The target is a DUF6985 domain-containing protein from Gammaproteobacteria.

Target sequence: MTKSANTTTLDDPIFGKMAYKHSWYRRQSIYWWNTTGVDVQITAHAYNGEGISDQQRTAFSEYKERIEDIIKTSIPSISVYLKNTYDKFFSEEEVFNALTPRNILFMENGDWGILFDADIDIEHGIALYKEKGTFKVGPQDDFL

Starting binder sequence: MREEIADFLTDFRKARGELREDPRNRRIRREARDLVREGALLLRAARARASSPEDEELVEAFAEEFFANRRLLLQ

All structures and binding outcomes here are computed predictions, and none has been measured in an experiment.

## Candidate 1

What does R30Q + R44L do in the binder's second helix, where R30 sits near the target's like-charged R27 and R102, and R44 hydrogen-bonds to the backbone of target F143?

Predicted affinity is much lower, so the starting design remains the baseline. Q30 only grazes R102, and L44 has no steady contact. The lost backbone bond may matter, but the two effects cannot be separated.

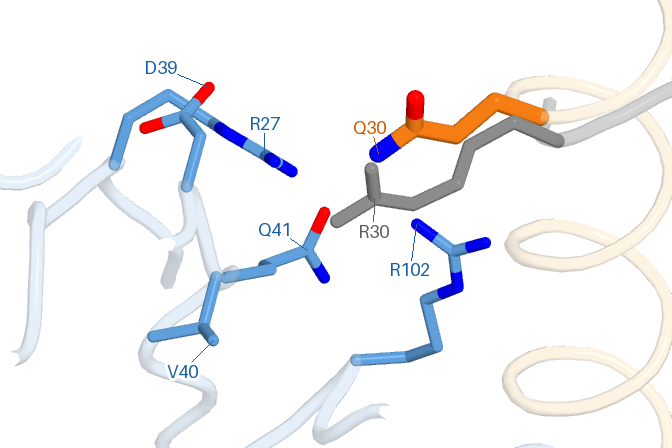
R30Q is shown with target R27, D39, V40, Q41 and R102, with the old side chain gray, the new one orange and target residues blue. The close-ups each come from a single predicted structure, whose polar contacts are dashed; only those that persist from model to model count as bonds in the text.

## Candidate 2

Second-helix D34 hardly reaches the target's R27, Q41 and N103, so what follows from D34Q?

Predicted affinity is higher, and D34Q joins the baseline. Q34 packs against Q41, probably helped by its longer, neutral side chain. Elsewhere, binder E4 trades a hydrogen bond to target Y20 for one to N48 and packs against Y47.

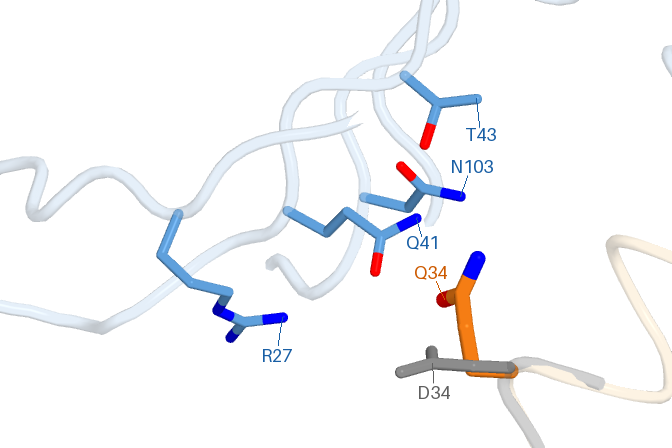
D34Q is shown with target R27, Q41, T43 and N103.

## Candidate 3

How does E38A + R70M fare, when second-helix E38 touches target H22 and hydrogen-bonds to S23, and third-helix R70 forms salt bridges with target E123 and D141?

Predicted affinity is about the same, and the baseline stays. A38 still touches H22, while M70 has no steady partner. The binder adopts a different pose, so this says little about the original bonds.

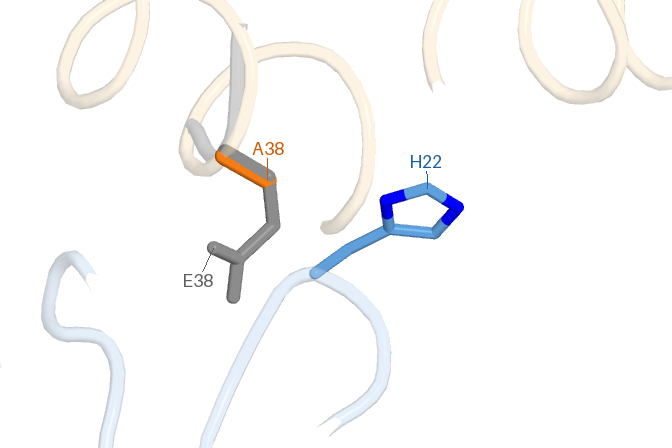
E38A is shown with target H22, the old binder laid onto the new pose.

## Candidate 4

What happens with D11E, where first-helix D11 forms a salt bridge with target K21 and a hydrogen bond with H22?

The mutation lowers predicted affinity and is dropped. E11 keeps the salt bridge but loses the H22 bond, and binder R44 loses a bond to the target's L144 backbone. The shorter aspartate seems better placed to reach both partners.

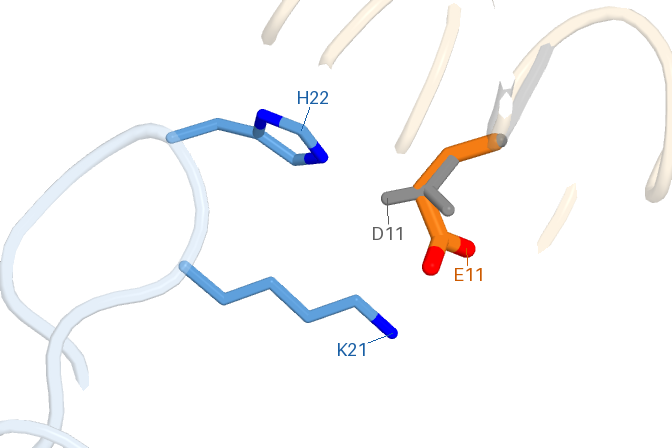
D11E is shown with target K21 and H22.

## Candidate 5

Second-helix L42 and A45 both rest against target Y47, so what comes of L42F + A45M?

Predicted affinity is lower, and neither is kept. Both still touch Y47, and M45 also reaches target H45 and E108, but binder E4 loses its contacts with Y47 and N48. The combined bulk may disturb this edge of the interface.

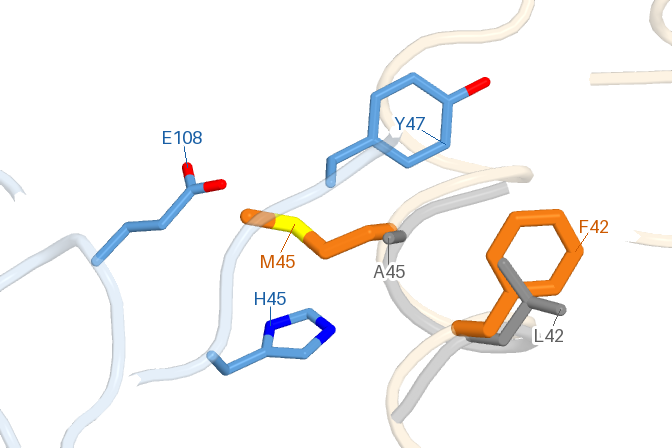
A45M and L42F are shown with target H45, Y47 and E108.

## Candidate 6

What about R44W + L74R, when R44 bonds to the target's F143 and L144 backbone and L74, in the binder's tail, packs against target E123?

Predicted affinity holds about level, leaving the baseline in place. W44 has no steady contact, while R74 bonds to the E123 backbone and pairs with target D141. Binder R33 and R70 lose bonds to target I122 and E123, respectively. Gains and losses may cancel.

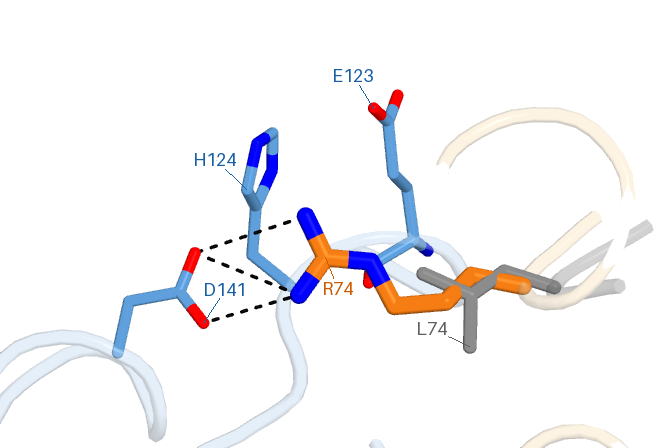
L74R is shown with target E123, H124 and D141.

## Candidate 7

How does E4K + R44Q affect binding, given that first-helix E4 touches target Y47 and bonds to N48, while R44 holds the target's terminal backbone?

Predicted affinity is far lower, and both are discarded. K4 bonds to the Y47 backbone instead, and Q44 merely brushes L144. Binder E38 and R49 also lose their links to target S23 and E50. Either mutation, or both, could be responsible.

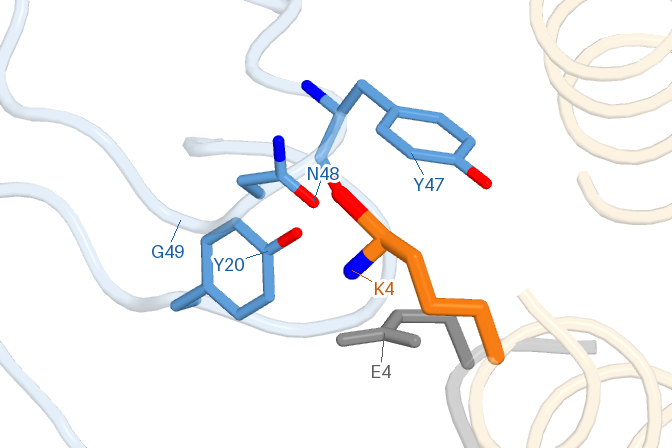
E4K is shown with target Y20, Y47, N48 and G49.

## Candidate 8

What does R37I change, when second-helix R37 packs against target L115 and L144, pairs with D117 and hydrogen-bonds to Q140?

Predicted affinity barely moves, so the baseline keeps R37. I37 gives up the polar bonds but packs against N103, L115 and L144. A hydrophobic fit beside the two leucines plausibly compensates.

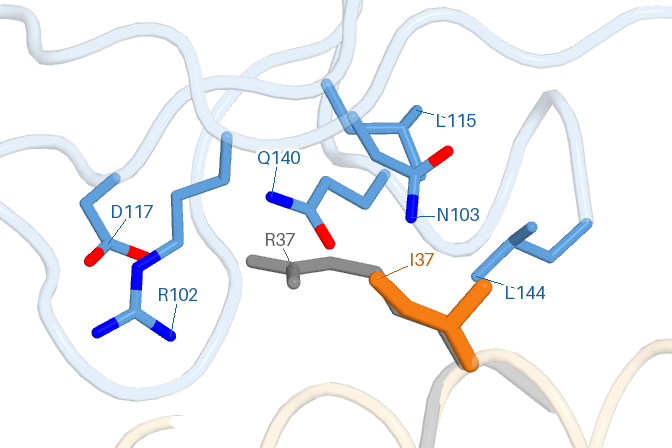
R37I is shown with target R102, N103, L115, D117, Q140 and L144.

## Candidate 9

The binder's own R27, in the second helix, has no steady target contact, so what does R27E do?

Predicted affinity is essentially unchanged, and the mutation is left out. E27 finds no partner either, which probably explains why reversing the charge matters so little.

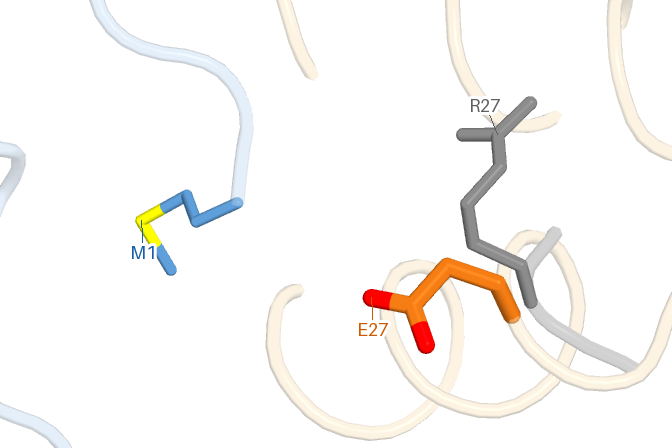
R27E is shown with target M1.

## Candidate 10

What results from A40M, where second-helix A40 lies against target L144?

The baseline stands, with predicted affinity about equal. M40 touches both L144 and D141, but binder R70 loses its salt bridge to target E123. The site appears to accept a longer side chain without rewarding it.

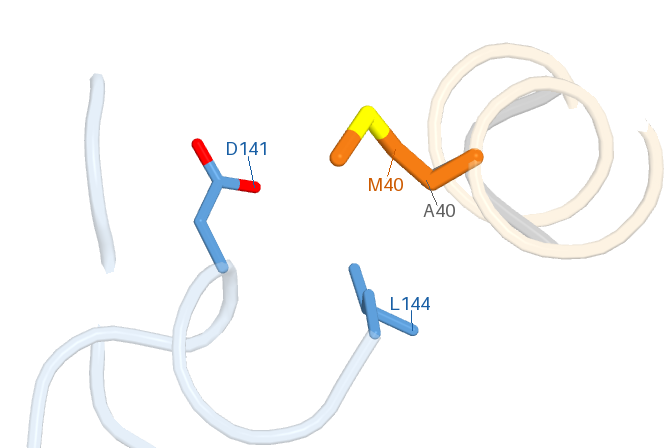
A40M is shown with target D141 and L144.

## Candidate 11

How does E4N fare at the binder position that touches target Y47 and hydrogen-bonds to N48?

Predicted affinity is similar, and E4 stays. N4 packs against both Y47 and N48 without the hydrogen bond, suggesting that neither that bond nor the negative charge is essential.

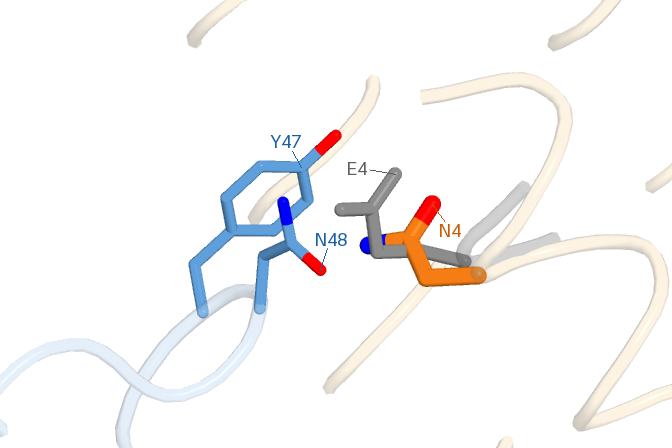
E4N is shown with target Y47 and N48.

## Candidate 12

What happens with A45S, where the binder's alanine meets target Y47?

There is no clear change in predicted affinity, and the baseline is retained. S45 keeps the Y47 contact and hydrogen-bonds to target H45. The bond may only repay the cost of taking a hydroxyl out of water.

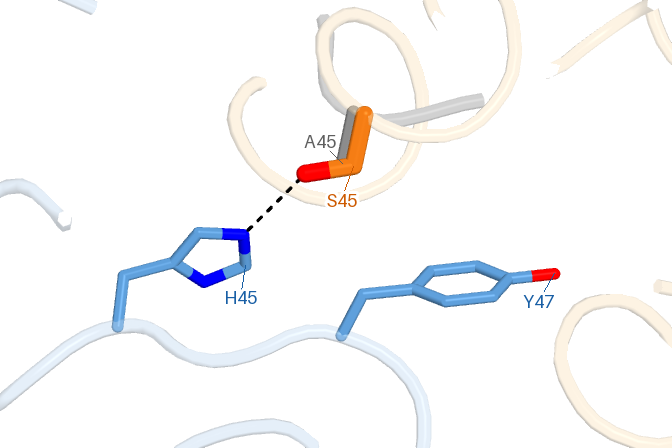
A45S is shown with target H45 and Y47.

## Candidate 13

What does R70H do to a binder that uses R70 for salt bridges with target E123 and D141?

Predicted affinity comes out lower, so R70 remains. H70, shorter and mostly uncharged, makes no steady contact. The lost bridges likely matter in this pose, although the candidate carrying R70M did without them in another.

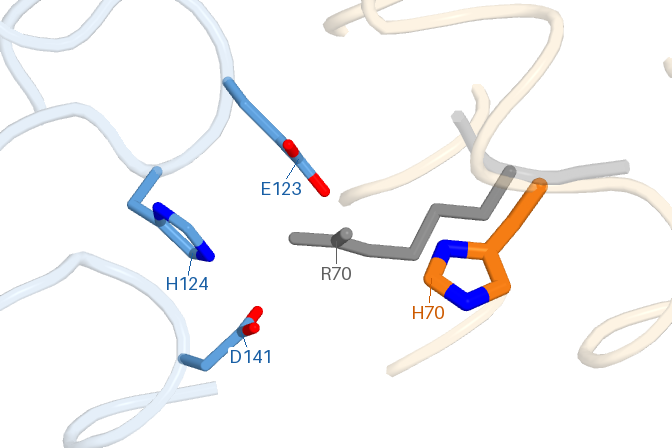
R70H is shown with target E123, H124 and D141.

## Candidate 14

What follows from A40V + R44M, when A40 touches target L144 and R44 bonds to the F143 and L144 backbone?

The pair gives lower predicted affinity and is set aside. V40 still touches L144, while M44 has no steady contact. Methionine cannot replace arginine's hydrogen bonds, a plausible cause, though valine may also contribute.

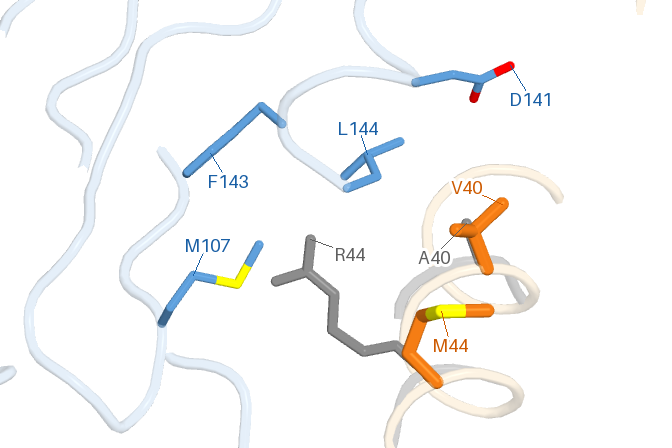
R44M and A40V are shown with target M107, D141, F143 and L144.

## Candidate 15

And E4W, which replaces the binder's glutamate beside target Y47 and N48?

Predicted affinity is lower, and the baseline is unchanged. W4 bonds to N48 and packs against Y20, N48 and G49, but leaves Y47. Since asparagine kept Y47 and was tolerated, the large ring may simply fit less well.

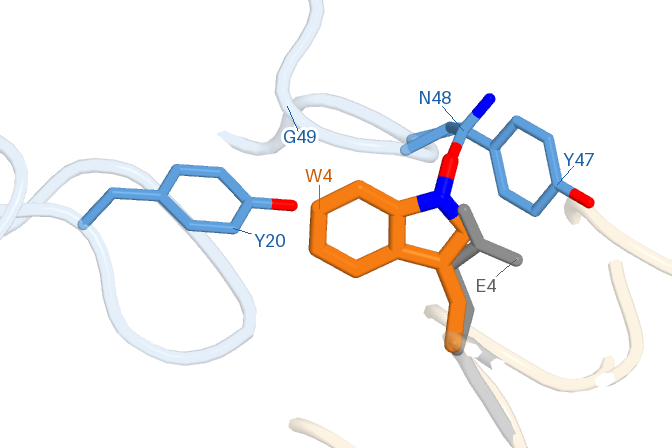
E4W is shown with target Y20, Y47, N48 and G49.

## Candidate 16

What does A6E + R71D bring, when first-helix A6 has no steady target contact and third-helix R71 forms a salt bridge with target E123?

Predicted affinity falls below that of the baseline, which stays. E6 remains without a partner, while D71 puts a negative charge beside E123. Turning attraction into repulsion is the likeliest cause, though neither mutation is tried alone.

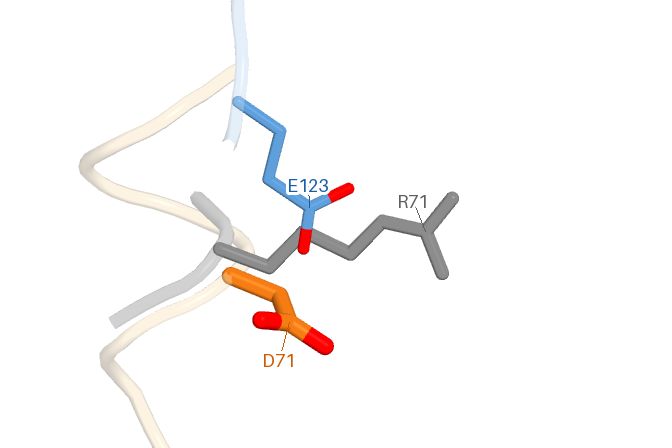
R71D is shown with target E123.

## Candidate 17

How does R30F + R37I fare, with R30 near the target's like-charged R102, and R37 touching target L115, D117, Q140 and L144?

Predicted affinity is higher, and both mutations enter the baseline. F30 packs against target R27, D39, V40 and R102, and I37 against N103, L115 and L144. Binder E31 gains a salt bridge to target R27, while binder R33 and Q34 gain contacts with R102. Because R37I alone made little difference, R30F probably drives the gain, perhaps with help from I37, by replacing a repelling charge with a ring that packs well.

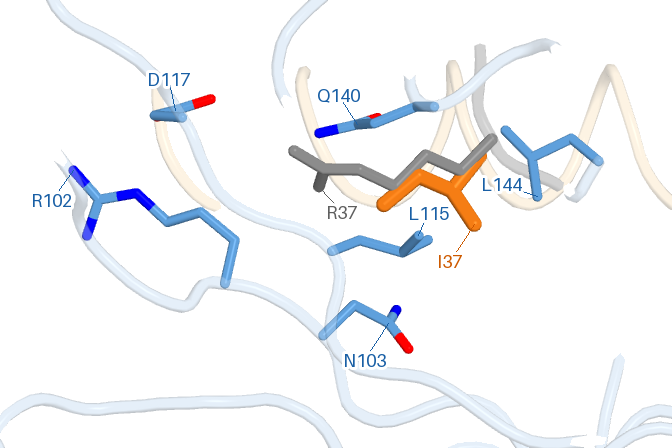
R37I is shown with target R102, N103, L115, D117, Q140 and L144.

## What the target wants

The best design overall carries R30F + D34Q + R37I, with higher predicted affinity than the start and a confidently modelled interface.

Final binder sequence: MREEIADFLTDFRKARGELREDPRNRRIRFEARQLVIEGALLLRAARARASSPEDEELVEAFAEEFFANRRLLLQ

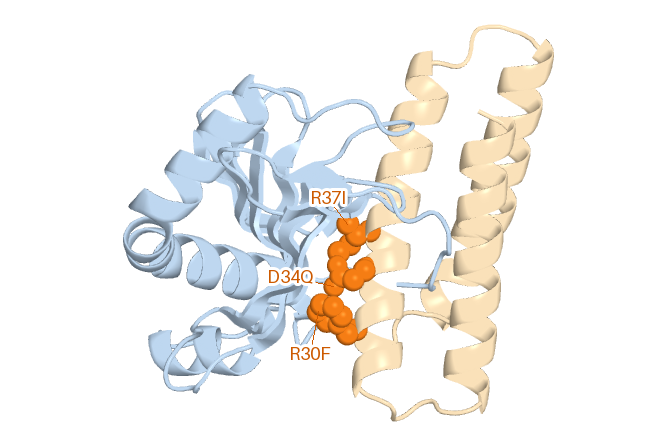
The whole final complex is shown with the target pale blue, the binder pale orange and the changed side chains as orange spheres.

The binder's second helix carries most of the interface. The predictions favor an aromatic ring at 30 against target R27, V40 and R102, and glutamine at 34 beside target Q41 and N103. Position 37 accepts isoleucine or arginine against the target's leucines. Binder L41, never varied, packs against target H45, L105, M107 and L144.

Around that core, the predictions favor aspartate at 11 for target K21 and H22, a modest polar residue at 4, and arginines at 70 and 71 facing target E123. Keeping R44 for the target's terminal backbone looks prudent, although it is never mutated alone and one replacement pair breaks even.

They argue against tryptophan at 4, enlarging 42 and 45 together and, probably, an acidic residue at 71. Extra contacts alone, as at 40 and 45, do not raise predicted affinity.